Designing a minibinder for a YbjN domain-containing protein

The site on this YbjN domain-containing protein from Eubacteriales poses a problem of mixed chemistry. Its largely helical surface sets nonpolar side chains among charged ones, so a binder must cover greasy patches without stranding charges away from water or a partner.

Target sequence: MFNIDSSIFMSKLTKFGIHAVPDNRKMKDNVCSFFFPKLYDELPDLIMNCVCDGNTDSILFALSVPITRTADIQIIQKLCCNLNAIGAMHTKIQDNLFASTALIDLSTVNYSSDTEASTYAASAVLKILVEFERNYAAAYQYATTGNIDYLR

Starting binder, 93 residues: SERRRKNREFRDKYLPQVREAIDLFKRGEITLREFRDDLKEIARSVARIGNKSQVELFLYAFLDVLADHGFGFRFFSENDGFFVELLDALRRQ

The predicted pose of the binder on its target:
């Protein structure tokens, strides 16, 4: 168990070119919460939430979009199955949302200090964002638009 | 703690190669394509040789070193080929 240093974490995200906003309503003992607005220009309303929990050495990511009524729900269901087979995030349909979560376990990384843990937490954010652009963005564009051309 | 020491030694074996590639690129001694190819070859070596925790520790340090030199999210998202070997290794573990 290490204490996540939010100042170091935010500084590293800035160096990565990632804008993060602290969610002060959810800050508590060794738990820091953030959201990431404007991560993807083609999905301007997409916000990713992140909870760094130093008590369990974990980072929880969560994002979702409403499914437009013109999207084929059977295609959405197939997208969830395909993404869950290959991607780092668990994706499902929940209450008309196309939703993805990931839990990153930092206890396996063998960091040696709070500074190193906070730095590697920021690297985990970068890893998830690259994963999103590579594997998830097209599915999210389909869910929000119903336009099958995003899946080709 | 011996596992932690071995994992740090693994990182320290390969991370200087990343710093060397950055230095050569910033001095103009290699092109952007050569820089990306060098990073990709380092990633392939790490992915082939390292176990899951060694690769993961290296990945996070790799991203930190590159970001410290100005190679942030846009660079990785536009040049994701050099991640592929490390990400694939993590999935195989």
């Amino acid at each position: 168990m290490f204490n996540i240093d939010s100042s170091i974490f935010m500084s590293k995200l800035t160096k990565f070119g990632i804008h993060a906003v602290p969610d002060n309503r959810k800050m508590k003992d060794n738990v820091c919460s953030f959201f990431f607005p404007k991560l993807y220009d083609e999905l301007p309303d997409l916000i990713m939430n992140c909870v760094c929990d130093g008590n369990t050495d974990s980072i929880l990511f969560a994002l979702s979009v409403p499914i437009t009524r013109t999207a084929d729900i059977q295609i959405i269901q197939k997208l969830c199955c395909n993404l869950n087979a290959i991607g780092a995030m668990h994706t499902k349909i929940q209450d008309n949302l196309f939703a993805s979560t990931a839990l990153i376990d930092l206890s396996t990384v063998n960091y040696s200090s709070d500074t190193e843990a906070s730095t590697y937490a920021a690297s985990a954010v970068l890893k998830i964002l690259v994963e999103f652009e590579r594997n998830y963005a097209a599915a999210y564009q389909y869910a929000t638009t119903g336009n099958i051309d995003y899946l080709r | 703690s011996e596992r932690r020491r071995k994992n740090r030694e693994f990182r320290d074996k390969y991370l200087p190669q990343v710093r060397e590639a950055i230095d050569l690129f910033k001095r103009g001694e290699i092109t952007l394509r050569e820089f990306r190819d060098d990073l990709k070859e380092i990633a392939r070596s790490v992915a082939r040789i390292g176990n899951k925790s060694q690769v993961e520790l290296f990945l996070y340090a790799f991203l930190d070193v590159l970001a410290d030199h100005g190679f942030g999210f846009r660079f990785f998202s536009e040049n994701d080929g050099f991640f592929v070997e490390l990400l694939d290794a993590l999935r195989r573990q």

All structures and outcomes here come from comparing computed models, not from measurement.

Candidate 1. Would you expect D64K, in binder helix 3, to help engage the target? Prediction: No, it should hinder engagement severely. The aspartate forms a salt bridge with target K12 and rests against T119; with lysine, the binder cannot be placed reliably. Putting a positive charge beside K12 probably turns attraction into repulsion.

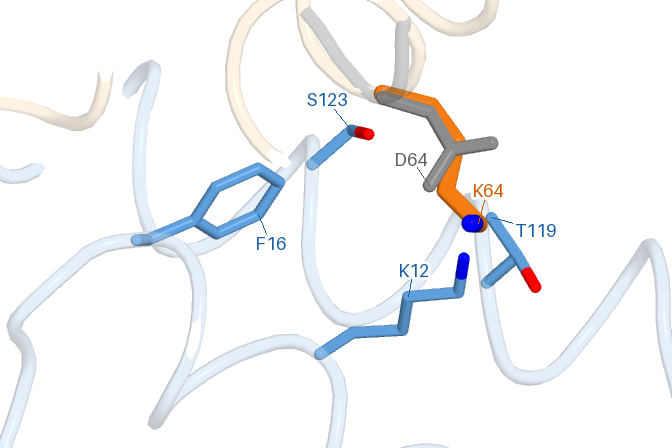
D64K, laid onto the earlier design's pose, with the old side chain gray, the new one orange, and target K12, F16, T119 and S123 blue. Only one of the repeated predictions is pictured each time, with dashes for its possible hydrogen bonds; a bond that most other predictions lack is treated as absent in the text.

Candidate 2. True or false: F73L, in binder helix 4, leaves predicted binding about equal? Prediction: False; the variant binds better, and F73L is kept. Both residues make a backbone hydrogen bond with target F16 and touch L126 and L129. Leucine gives up contact with target V130, but may fit this nonpolar patch more comfortably than the rigid ring.

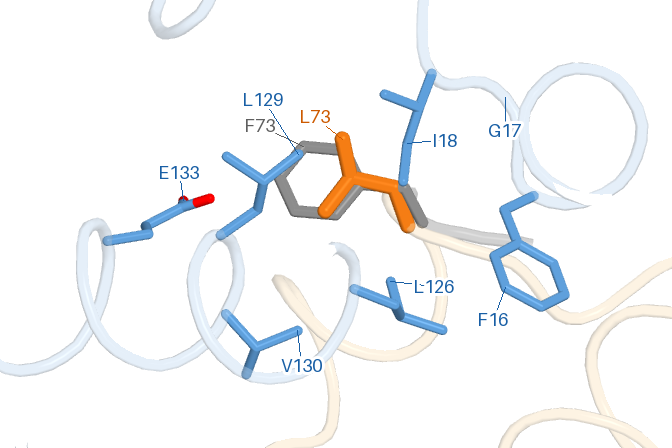
F73L with target F16, L126, L129 and V130.

Candidate 3. Should L73E, at the same position, bind better or worse than the best design so far? Prediction: Far worse. Leucine's contacts with target F16, L126 and L129 give way to a complex with no dependable arrangement. Burying a carboxylate among these nonpolar residues is likely too costly.

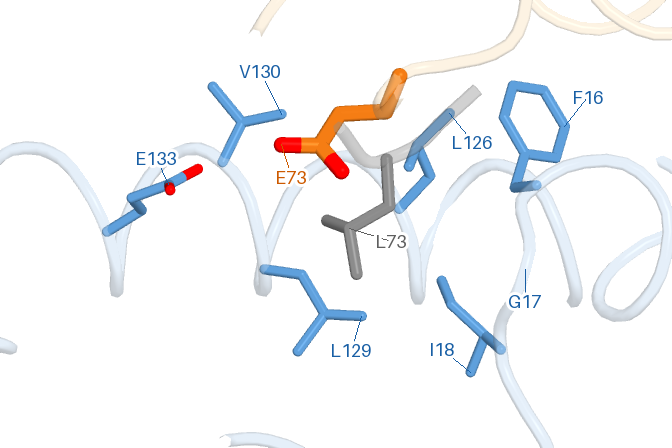
L73E with target F16, I18, L126 and L129.

Candidate 4. Would you expect A67G, in binder helix 3, to help? Prediction: Yes, it should help, and it carries forward. Alanine rests on target F16, whereas glycine only grazes K15 and F16. Binder L57 also trades target N110 for V109. Although glycine usually destabilizes a helix, losing the methyl group may let this one settle more favorably.

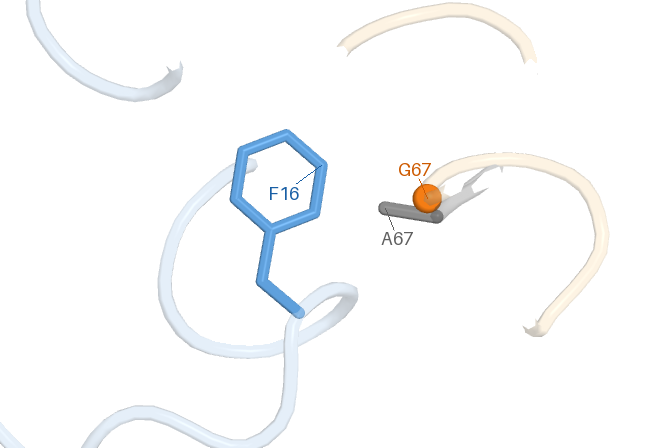
A67G beside target F16.

Candidate 5. True or false: Y60R, in binder helix 3, makes little difference to predicted binding? Prediction: False; the variant binds far worse. Tyrosine lies against target V109, Y120, S123 and A124, with a backbone hydrogen bond to S123. Arginine leaves the binder's placement uncertain, plausibly because a flexible, charged chain cannot replace a ring on this mostly nonpolar surface.

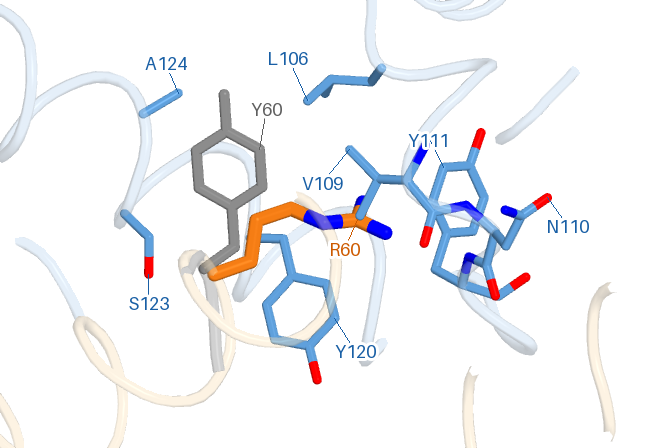
Y60R, laid onto the earlier design's pose, with target V109, Y120, S123 and A124.

Candidate 6. Suppose you could order F83L, an edit in binder helix 5: should it bind better or worse? Prediction: Neither; it is about the same, so F83 stays. Phenylalanine touches target K127 and V130, while leucine keeps only V130. Binder L59 also loses target K127, and binder L57 regains target N110. The ring appears dispensable.

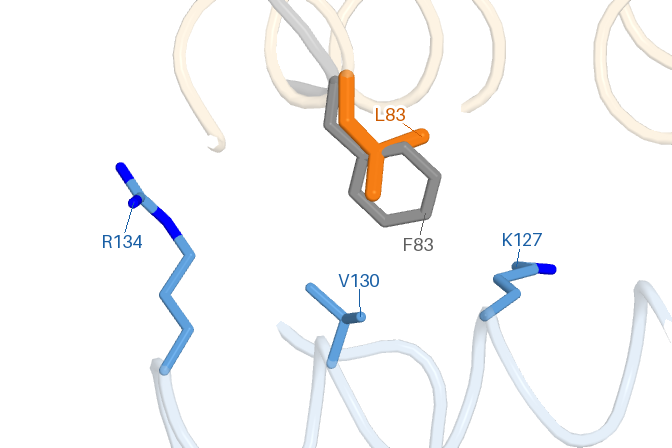
F83L with target K127, V130 and R134.

Candidate 7. Would you expect S77R, in binder helix 4, to aid engagement? Prediction: Yes, binding improves, and the edit is kept. Serine hydrogen-bonds to target E133. Arginine lies against that glutamate, forms a salt bridge with it and hydrogen-bonds to the backbone of target L39. These gains seem to outweigh losing binder F76's contact with target L126 and binder R91's hydrogen bond to target I86.

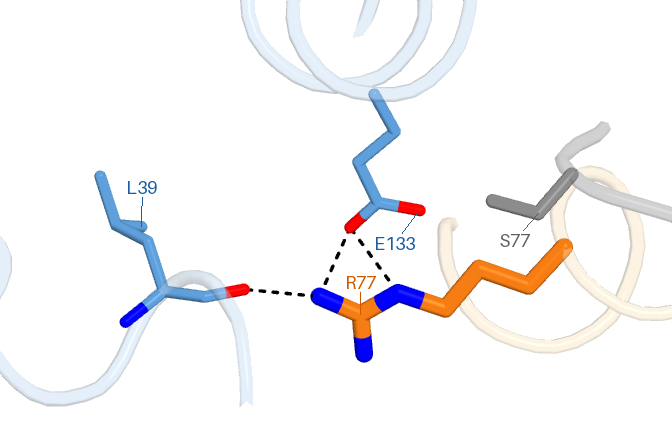
S77R with target L39 and E133.

Candidate 8. True or false: L73A, in binder helix 4, should bind about as well as the best design so far? Prediction: False; it binds far worse. The backbone hydrogen bond to target F16 survives, but packing against target I18, L126 and L129 disappears. Contacts also shift elsewhere, but the simplest inference is that alanine is too small to fill this patch.

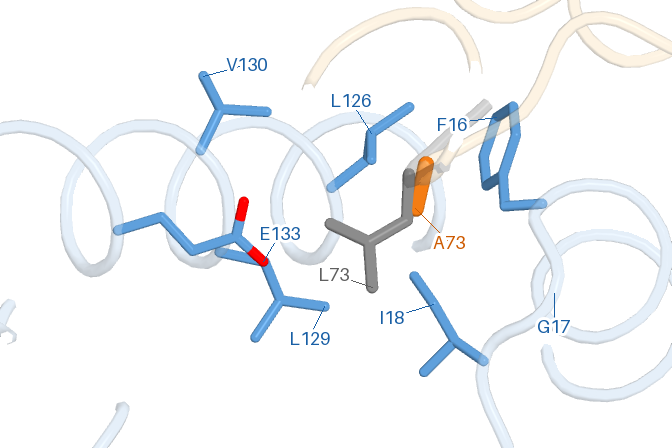
L73A with target F16, I18, L126 and L129.

Candidate 9. Should G72L, in the binder loop before helix 4, raise or lower predicted binding? Prediction: Binding drops sharply. Glycine only brushes target F16 and L126, and leucine yields no trustworthy arrangement of the complex. There may be no room for a side chain, or the turn may need backbone angles that favor glycine.

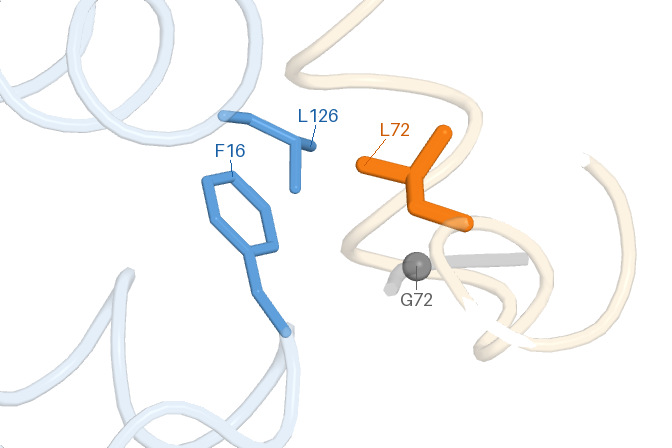
G72L with target F16 and L126.

Candidate 10. Would you expect L87M, in binder helix 5, to help? Prediction: Yes, it should help, and it joins the design. Leucine skims target E131, and methionine skims target K127. Binder L63 loses target S123, and binder R77 loses its hydrogen bond to target L39. These contacts do not explain the gain.

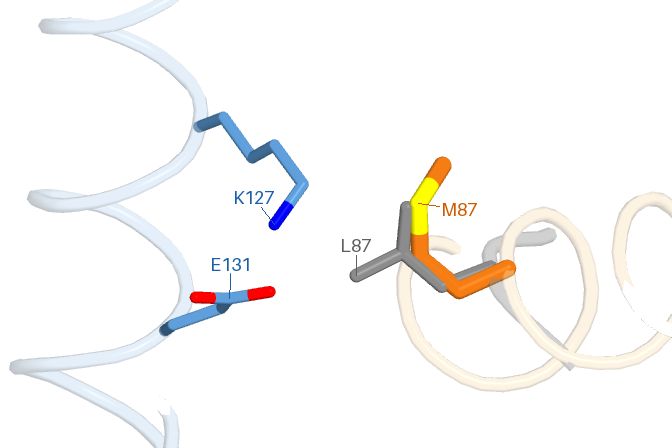
L87M with target K127 and E131.

Candidate 11. True or false: F76L, in binder helix 4, leaves predicted binding unchanged? Prediction: False; the variant binds better and becomes the best design so far. Phenylalanine touches target V130, while leucine reaches both L126 and V130. Binder L63 also gains target L126, and binder Y60 gains packing and a hydrogen bond with target K127, though binder D64 loses a backbone hydrogen bond to target S123. The smaller side chain may let neighboring helices seat more closely.

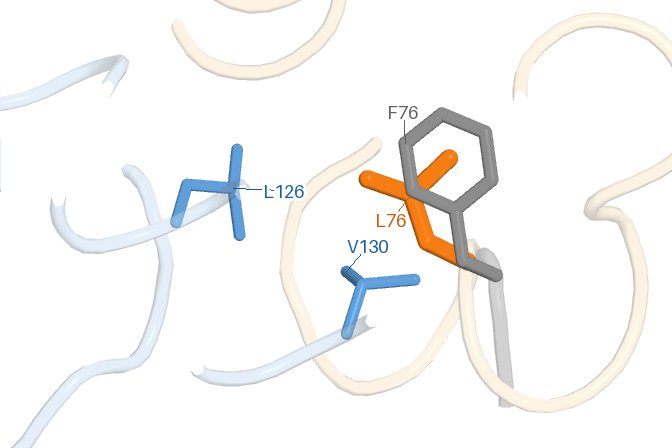
F76L with target L126 and V130.

Candidate 12. With R11K in helix 1, should the binder hold the target better or worse? Prediction: About the same, so R11 stays. Arginine forms a salt bridge with target E116 and a hydrogen bond with Y120; lysine scarcely reaches Y120. Binder R8 may compensate, since it picks up a salt bridge with target E116 and a hydrogen bond to target S112.

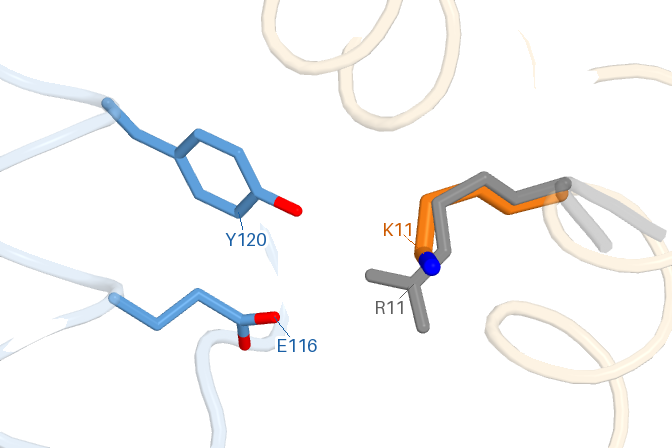
R11K with target E116 and Y120.

Candidate 13. Would you expect R4Q, also in binder helix 1, to aid engagement? Prediction: No, it should hinder it. Both side chains touch target N110, but only arginine hydrogen-bonds to the backbone of target Y111. Glutamine is probably too short to make that bond to the loop.

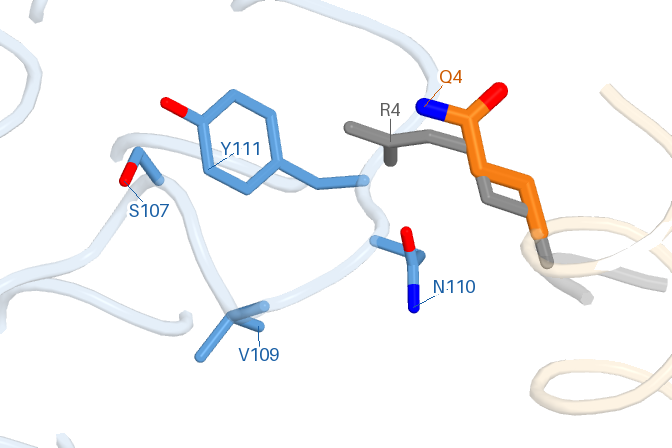
R4Q with target N110 and Y111.

Candidate 14. True or false: R77N, in binder helix 4, should roughly match the best design so far? Prediction: False; it binds far worse. Asparagine still touches target E133 but cannot form the salt bridge. Changes elsewhere, including a new salt bridge from binder E56 to target K127, do not rescue it. Since arginine also beats serine, a long, positive side chain seems to matter here.

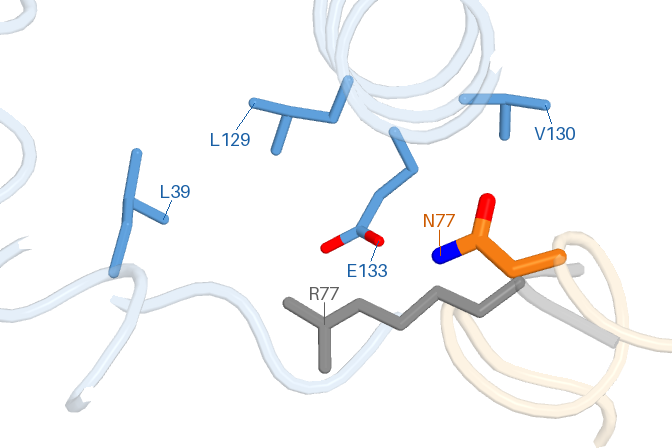
R77N with target L39, V130 and E133.

Candidate 15. Should L63I, in binder helix 3, bind better or worse than the best design so far? Prediction: Far worse. Leucine contacts target L126 and K127; isoleucine keeps both and adds F16 and S123, so the contacts alone do not explain the drop. Branching next to the backbone may crowd the interface or strain the helix.

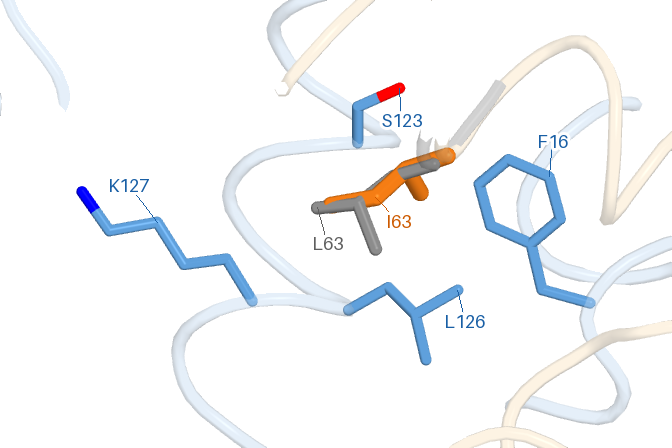
L63I with target F16, S123, L126 and K127.

The best design overall is candidate 11, which carries A67G, F73L, F76L, S77R and L87M. Its interface is modelled with confidence, and it is predicted to bind far better than the starting design.

Final sequence: SERRRKNREFRDKYLPQVREAIDLFKRGEITLREFRDDLKEIARSVARIGNKSQVELFLYAFLDVLGDHGFGLRFLRENDGFFVELMDALRRQ

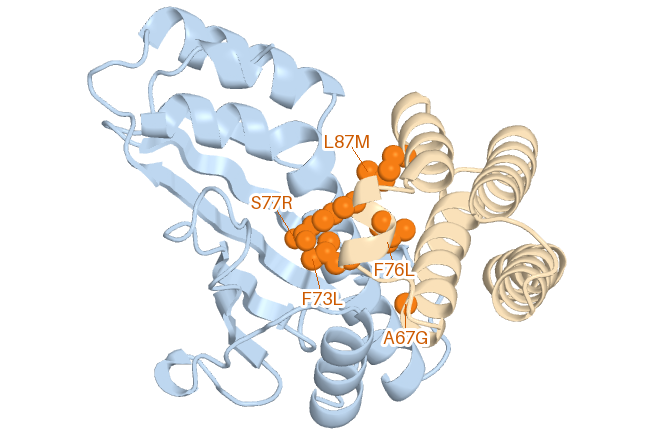
The whole final complex, with the target pale blue, the binder pale orange and the side chains that differ from the start as orange spheres.

The predictions favor a closely fitted nonpolar center. Binder positions 73 and 76 prefer leucine to phenylalanine over the patch formed by target L126, L129 and V130. Binder Y60 supplies a ring against target V109, Y120 and A124, and binder position 63 prefers leucine to isoleucine. Glycine is favored at binder positions 67 and 72, as is methionine at 87, for reasons the contacts leave open.

Around that center, the predictions favor matched charges and polar reach: binder D64 opposite target K12, binder R77 opposite target E133, and binder R4 reaching the backbone of target Y111. The binder tolerates lysine at 11 and leucine at 83. The models argue against positive charge at binder positions 60 or 64, an acidic or tiny residue at 73, bulk at 72, and shorter neutral replacements for the arginines at 4 and 77.